Tuning a helical minibinder against a bacterial cupin

The target is a bacterial cupin type-2 domain-containing protein, possibly a single domain of it: MKKTRSNTFILEKEIAWEPAGEGIVRQIMGYDGQVMLVKVKFEQGAIGTPHTHYHTQTTYVASGKFEFTVNGEKQIVETGDGVYIEPDAEHGCVCLEAGILIDCFSPMRADFLKH

The starting design is a minibinder of 76 residues: MSVREEAFELFERYFERGAKSDSLSALMEVYFEWSRAMEEIVDAEGDEELEQLYFDLAEYFQEKGYEIVKERIARR

The predicted pose of the binder on its target:
Amino acid sequence: MKKTRSNTFILEKEIAWEPAGEGIVRQIMGYDGQVMLVKVKFEQGAIGTPHTHYHTQTTYVASGKFEFTVNGEKQIVETGDGVYIEPDAEHGCVCLEAGILIDCFSPMRADFLKH
Amino acid sequence: MSVREEAFELFERYFERGAKSDSLSALMEVYFEWSRAMEEIVDAEGDEELEQLYFDLAEYFQEKGYEIVKERIARR
């Protein structure tokens, strides 16, 4: 792993998947102090537990189908859709069809880099 | 004189300024300035211990900075 920032090229086959909840695994796909990109893979029925964080987040649905709840507002999103989550907005999701979310955070999730 | 002492001094200066921010955007600008300066120092040294310190300080800056600035905003 790079010390403070990722290599220029991040090849998924060189990165282990790490647990991110029941039926959920993730790979960090690039970062420095300002930004982090994370690939999150969901099994059908897996739940991204509702939570908050101070990081601004955008999420792209690379594949699958999800019901997102953001500050109480629900929306079904699927392949090709996006979600904007402002700082401290409570958000969670339910995976309706197995798939992959690409999460972008600013600033970086330093908590994902600690031992 | 030491790199670790420089790192703490740098953190203290930036964090003190960031904590006085009147918006989350202003806080983040200060955090980004600090983060870039620290990245240069840590990358140049190649020290795993300093790398871990940077990640710990970054998390602290983010978490505590947000907490303080959120309180300042909420008082309005």

The site is mostly loops. Binder helix 2 lies against the target's T4, R5, G33, Q34 and P107. Helix 3 reaches from the target's T4, M108 and C-terminal tail, L113 to H115, across to its Y54, H55, P87 and D88. Every structure and outcome here is computed, and none is measured. Each step mutates the current lead, the best binder so far.

What does D43F do in helix 2? Predicted binding stays about the same, so the starting design remains the current lead. The aspartate hydrogen-bonds to target T4 and forms a salt bridge with target R5, while phenylalanine finds no lasting partner. A new salt bridge between binder R36 and target D32 may offset the loss.

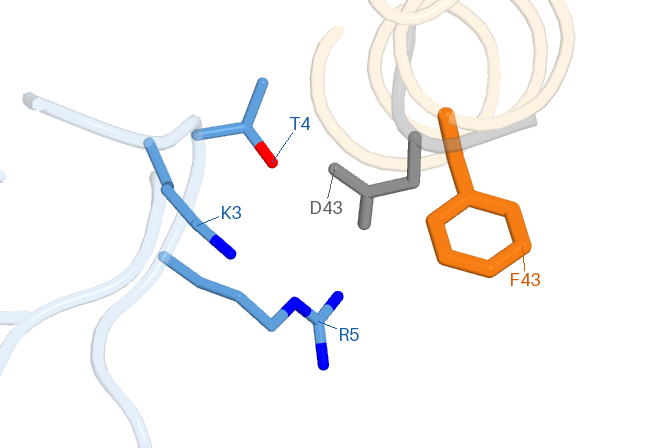
D43F beside target K3, T4 and R5, with the old side chain in gray, the new one in orange and target residues in blue. Dashes in these pictures mark polar contacts in a single prediction; the description keeps to bonds found in a majority of the models.

How about E51A, in helix 3? The variant is predicted to bind about as tightly, and is not kept. Glutamate only grazes target K2 and K3, and alanine only grazes target T4, so little seems to be lost or gained.

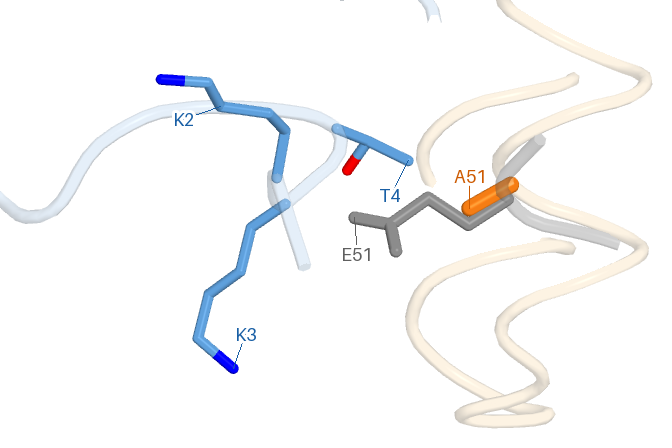
E51A with target K2, K3 and T4.

What happens with E39F, in helix 2? The design is predicted to bind more weakly. Phenylalanine rests against target T4 and R5, but gives up the glutamate's salt bridge to R5 and its hydrogen bond to the backbone of target G33. Packing apparently cannot replace those polar links.

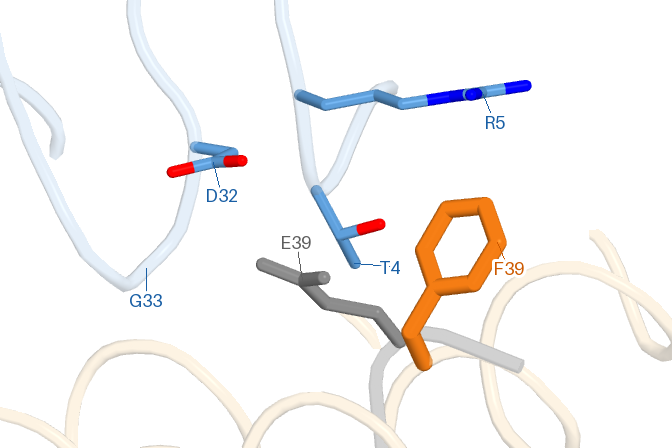
E39F with target T4, R5, D32 and G33.

What if F32Q in helix 2 comes with Y66I in helix 3? This pair is predicted to bind far more weakly. In the current lead, F32 sits against target Q34 and P107, and Y66 against target Y54 and P87. The variant cannot be placed reliably on the target. Losing broad aromatic surfaces is a plausible cause, though neither mutation can be singled out.

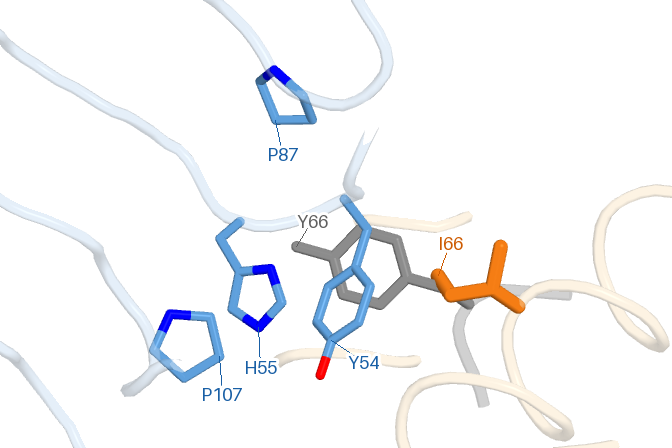
Y66I with target Y54, H55, P87 and P107.

How does E59K, a charge reversal in helix 3, fare? It is predicted to bind more weakly. Glutamate pairs with target K114, whereas lysine merely brushes target Y54 and A110. Binder D56 also loses its salt bridge to K114, suggesting that the acidic residues hold this target lysine together.

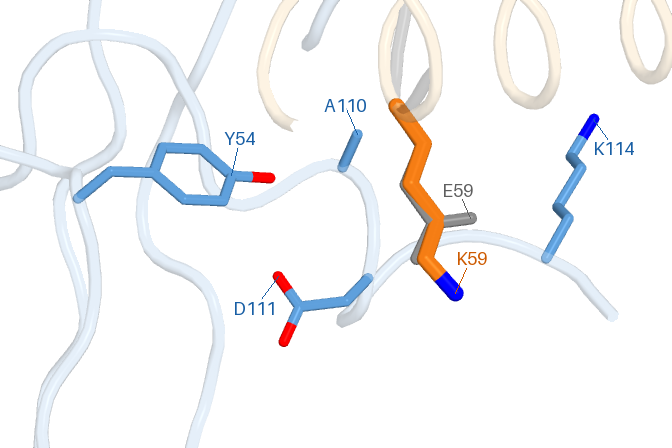
E59K with target Y54, A110, D111 and K114.

And E39R, a reversal in helix 2? Weaker binding is predicted. Arginine makes a salt bridge to target D32, but puts positive charge beside target R5, the glutamate's former partner. The position appears better served by complementing R5.

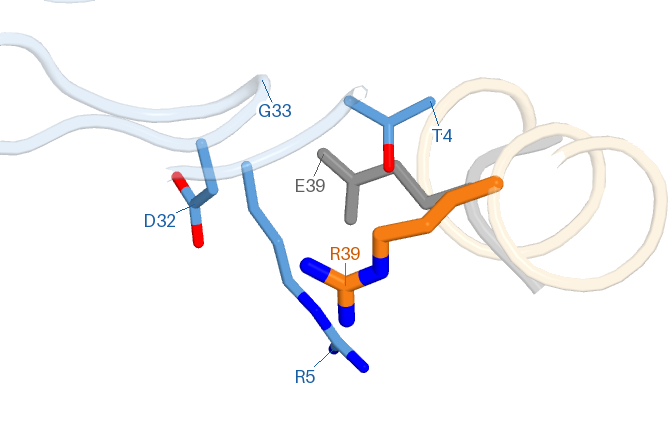
E39R with target T4, R5, D32 and G33.

What comes of F55I, in helix 3? Predicted binding is essentially unchanged. The ring touches target T4, M108 and L113, and the smaller isoleucine keeps only L113. A hydrophobic group against that leucine may be enough.

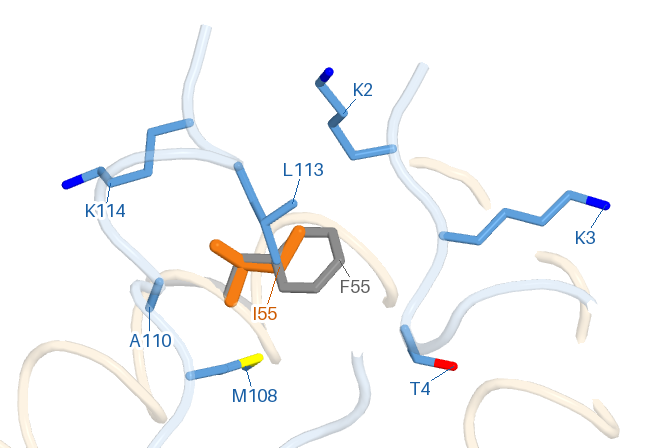
F55I with target residues including T4, M108 and L113.

What about Q62L, further along helix 3? It is predicted to bind about as well, and the starting design still leads. Glutamine hydrogen-bonds to target Y54, H55 and the M108 backbone, while leucine simply packs against target H55 and P107. Other contacts shift too, and new hydrogen bonds from binder Q52 to the backbone of the target's tail may compensate.

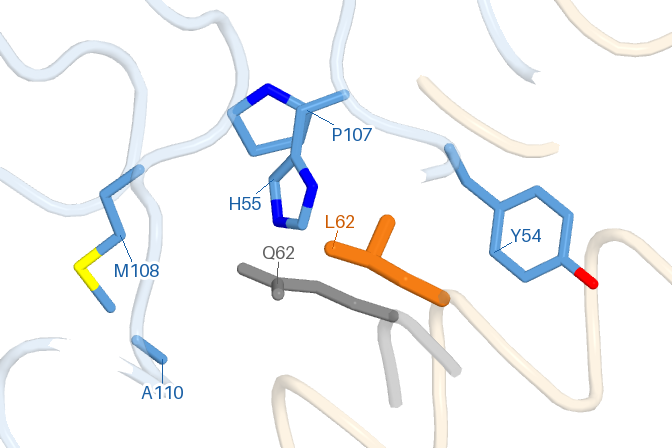
Q62L with target Y54, H55, P107, M108 and A110.

What does F11L do in helix 1? The variant is predicted to bind more tightly and becomes the current lead. Neither side chain stays in contact with the target, and binder Q52 even loses a hydrogen bond to target H115. The contacts do not explain the gain, which might come from packing within the binder.

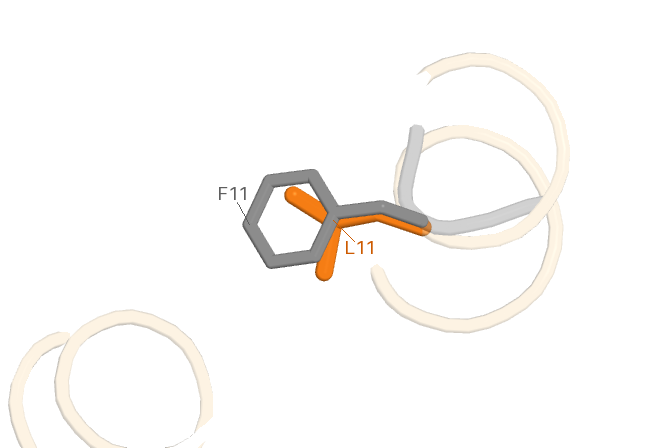
F11L, with no target residue near enough to draw.

How does K70G play out, late in helix 3? The design is predicted to bind far more weakly, with no dependable bound arrangement. Lysine forms a salt bridge with target D88. Glycine has no side chain to do so and also tends to loosen helices, so either effect could contribute.

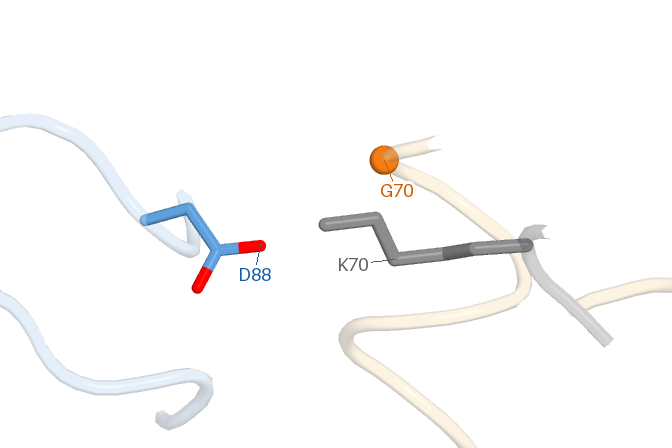
K70G laid onto the earlier design's pose, with target D88.

What follows from E59T, in helix 3? This variant is predicted to bind more weakly. The short, neutral threonine only skims target K114 and its surroundings, and the salt bridge disappears. Taken with E59K, this points to a need for negative charge here.

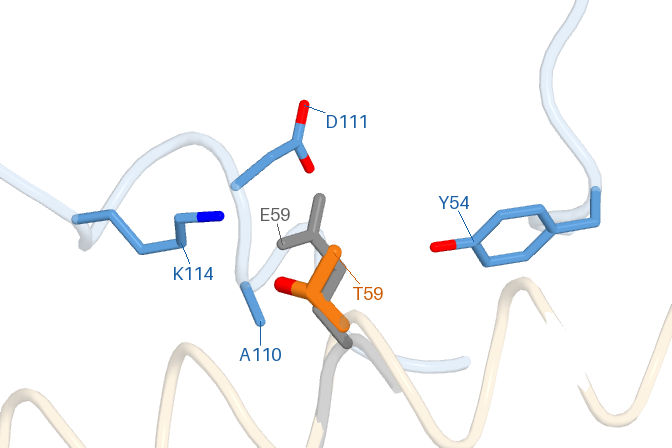
E59T with target Y54, A110, D111 and K114.

What if helix 3 takes A58M and Q62W together? Much weaker binding is predicted, and the variant's placement is uncertain. A58 lightly touches target M108 and A110, while Q62 nestles among target Y54, H55, P107 and M108. Since leucine is tolerated at 62, crowding seems likelier than lost hydrogen bonds, but either larger residue could be responsible.

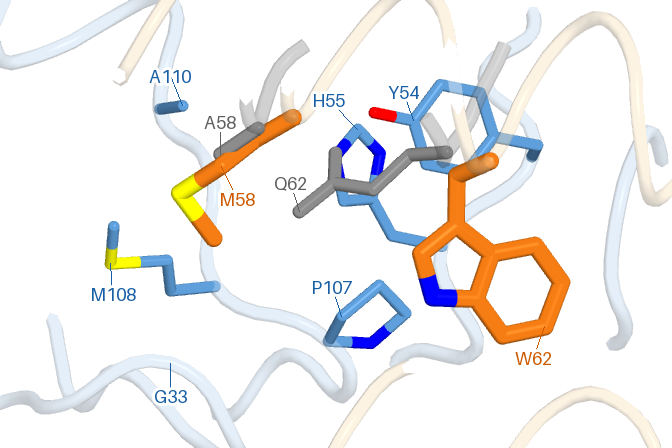
Q62W and A58M with target residues including Y54, H55, P107 and M108.

How do S35A in helix 2 and Q52R in helix 3 fare? Together they are predicted to bind more weakly. Serine and alanine both just graze target G33. Arginine loses the glutamine's hydrogen bond to the backbone of target L113 and gains no stable contact, making it the likelier cause, though it is not tested alone.

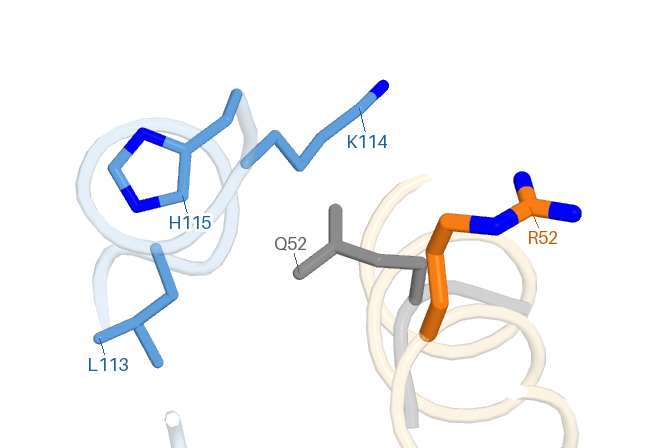
Q52R with target L113, K114 and H115.

What about E63K, a charge reversal in helix 3? It is predicted to bind more tightly, and joins F11L in the current lead. Both side chains lie against target Y54, and binder D43 adds packing against target T4. Positive charge may suit this end of the site, where target D88 lies, but no new salt bridge confirms that.

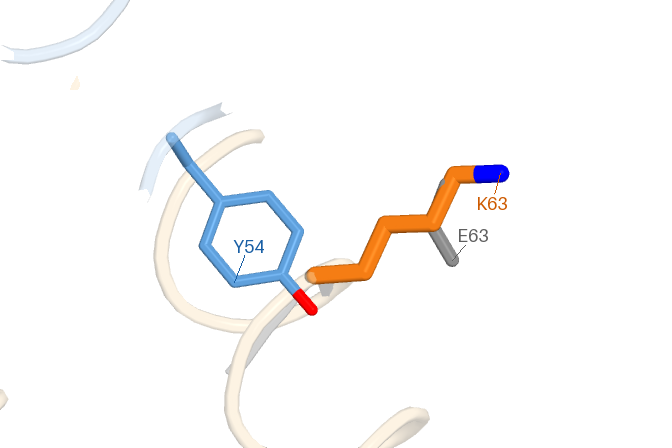
E63K with target Y54.

What happens when Q52R is paired with L57M in helix 3? The design is predicted to bind more weakly. In the current lead, Q52 hydrogen-bonds to target L113 and H115, and arginine holds on to neither. Position 57 has no persistent target contact either way. Both pairs containing Q52R lose ground, which suggests that glutamine fits the target's tail better.

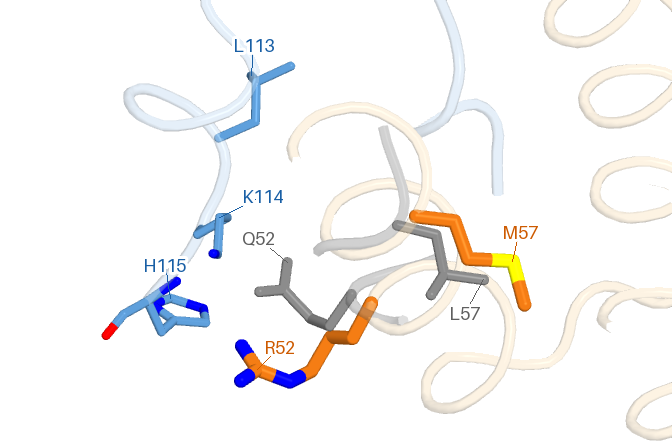
Q52R and L57M with target L113, K114 and H115.

And M28F with E39M, both in helix 2? The prediction is for weaker binding. Either residue at 28 meets target P107. Methionine at 39 lies against target T4, R5 and D32, but lacks the glutamate's salt bridge and hydrogen bond. That matches the other losses at 39, although M28F may contribute.

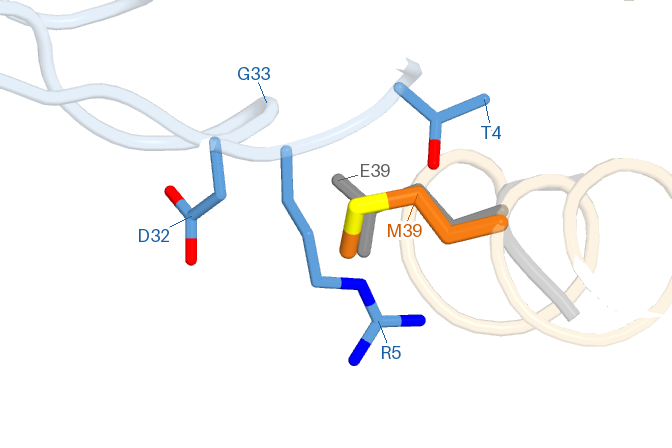
E39M with target T4, R5, D32 and G33.

What do E51V and I68T do in helix 3? The variant is predicted to bind more tightly, and both mutations enter the current lead. Valine packs against target K3 and T4, where glutamate hardly reached the target, while neither residue at 68 makes a lasting contact. Since alanine at 51 made little difference, added packing is a better guess than charge removal, but the credit cannot be divided between the mutations.

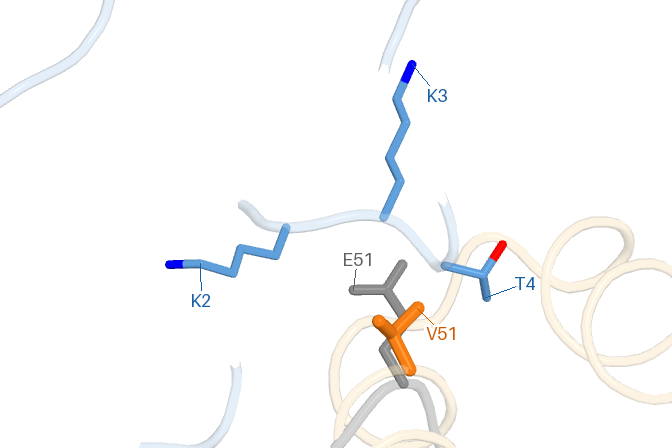
E51V with target K2, K3 and T4.

How does F32Y fare in helix 2? It is predicted to bind about as tightly, so the current lead stands. Both rings rest on target Q34, and the added hydroxyl finds no target partner. Binder E39 loses its hydrogen bond to target G33, while binder Q52 gains contact with target K114.

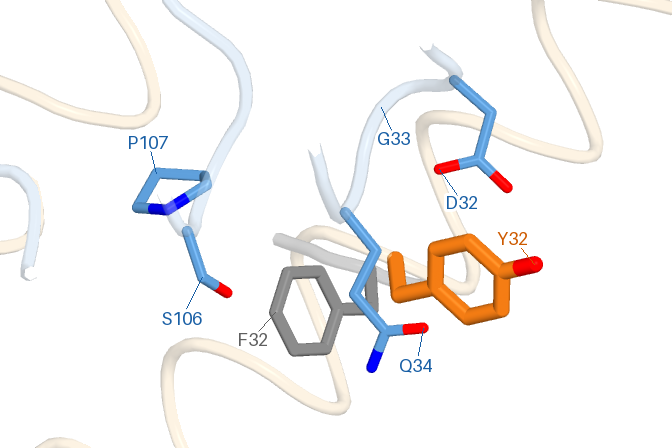
F32Y with target D32, G33, Q34, S106 and P107.

The best design carries F11L, E51V, E63K and I68T. It has a confidently modelled interface and is predicted to bind far more tightly than the start.

Its sequence is: MSVREEAFELLERYFERGAKSDSLSALMEVYFEWSRAMEEIVDAEGDEELVQLYFDLAEYFQKKGYETVKERIARR

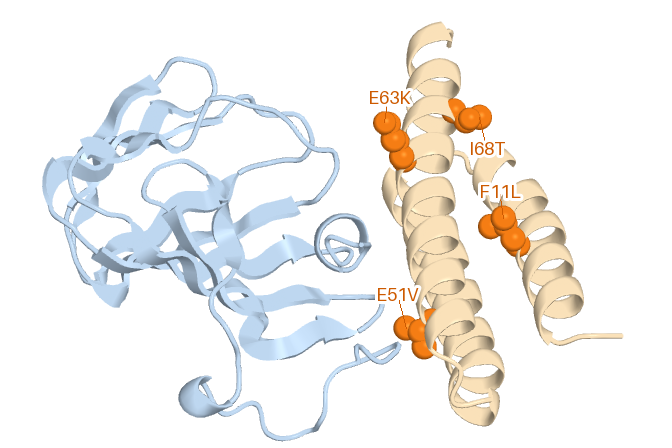
The final complex, with the target in pale blue, the binder in pale orange and the side chains changed from the start as orange spheres.

What does this target want from a binder? The predictions favor complementary charges spread across the site: binder E39 for target R5, binder E59 and D56 for target K114, and binder K70 for target D88. They also favor glutamine at binder position 52 to hydrogen-bond with the target's tail, and probably aromatic rings at 32 and 66, against target Q34 and target Y54 and P87 respectively. Lysine at binder position 63 and leucine at 11 are favored for less clear reasons, as is valine at 51, against target K3 and T4, in company with threonine at 68.

There is some modelled freedom in the binder, which accepts phenylalanine at 43, isoleucine at 55, leucine at 62 or tyrosine at 32. The predictions argue against neutral or positive residues at 39 and 59, arginine at 52, glycine at 70, removing the rings at 32 and 66 together, and adding bulk at 58 and 62 at once.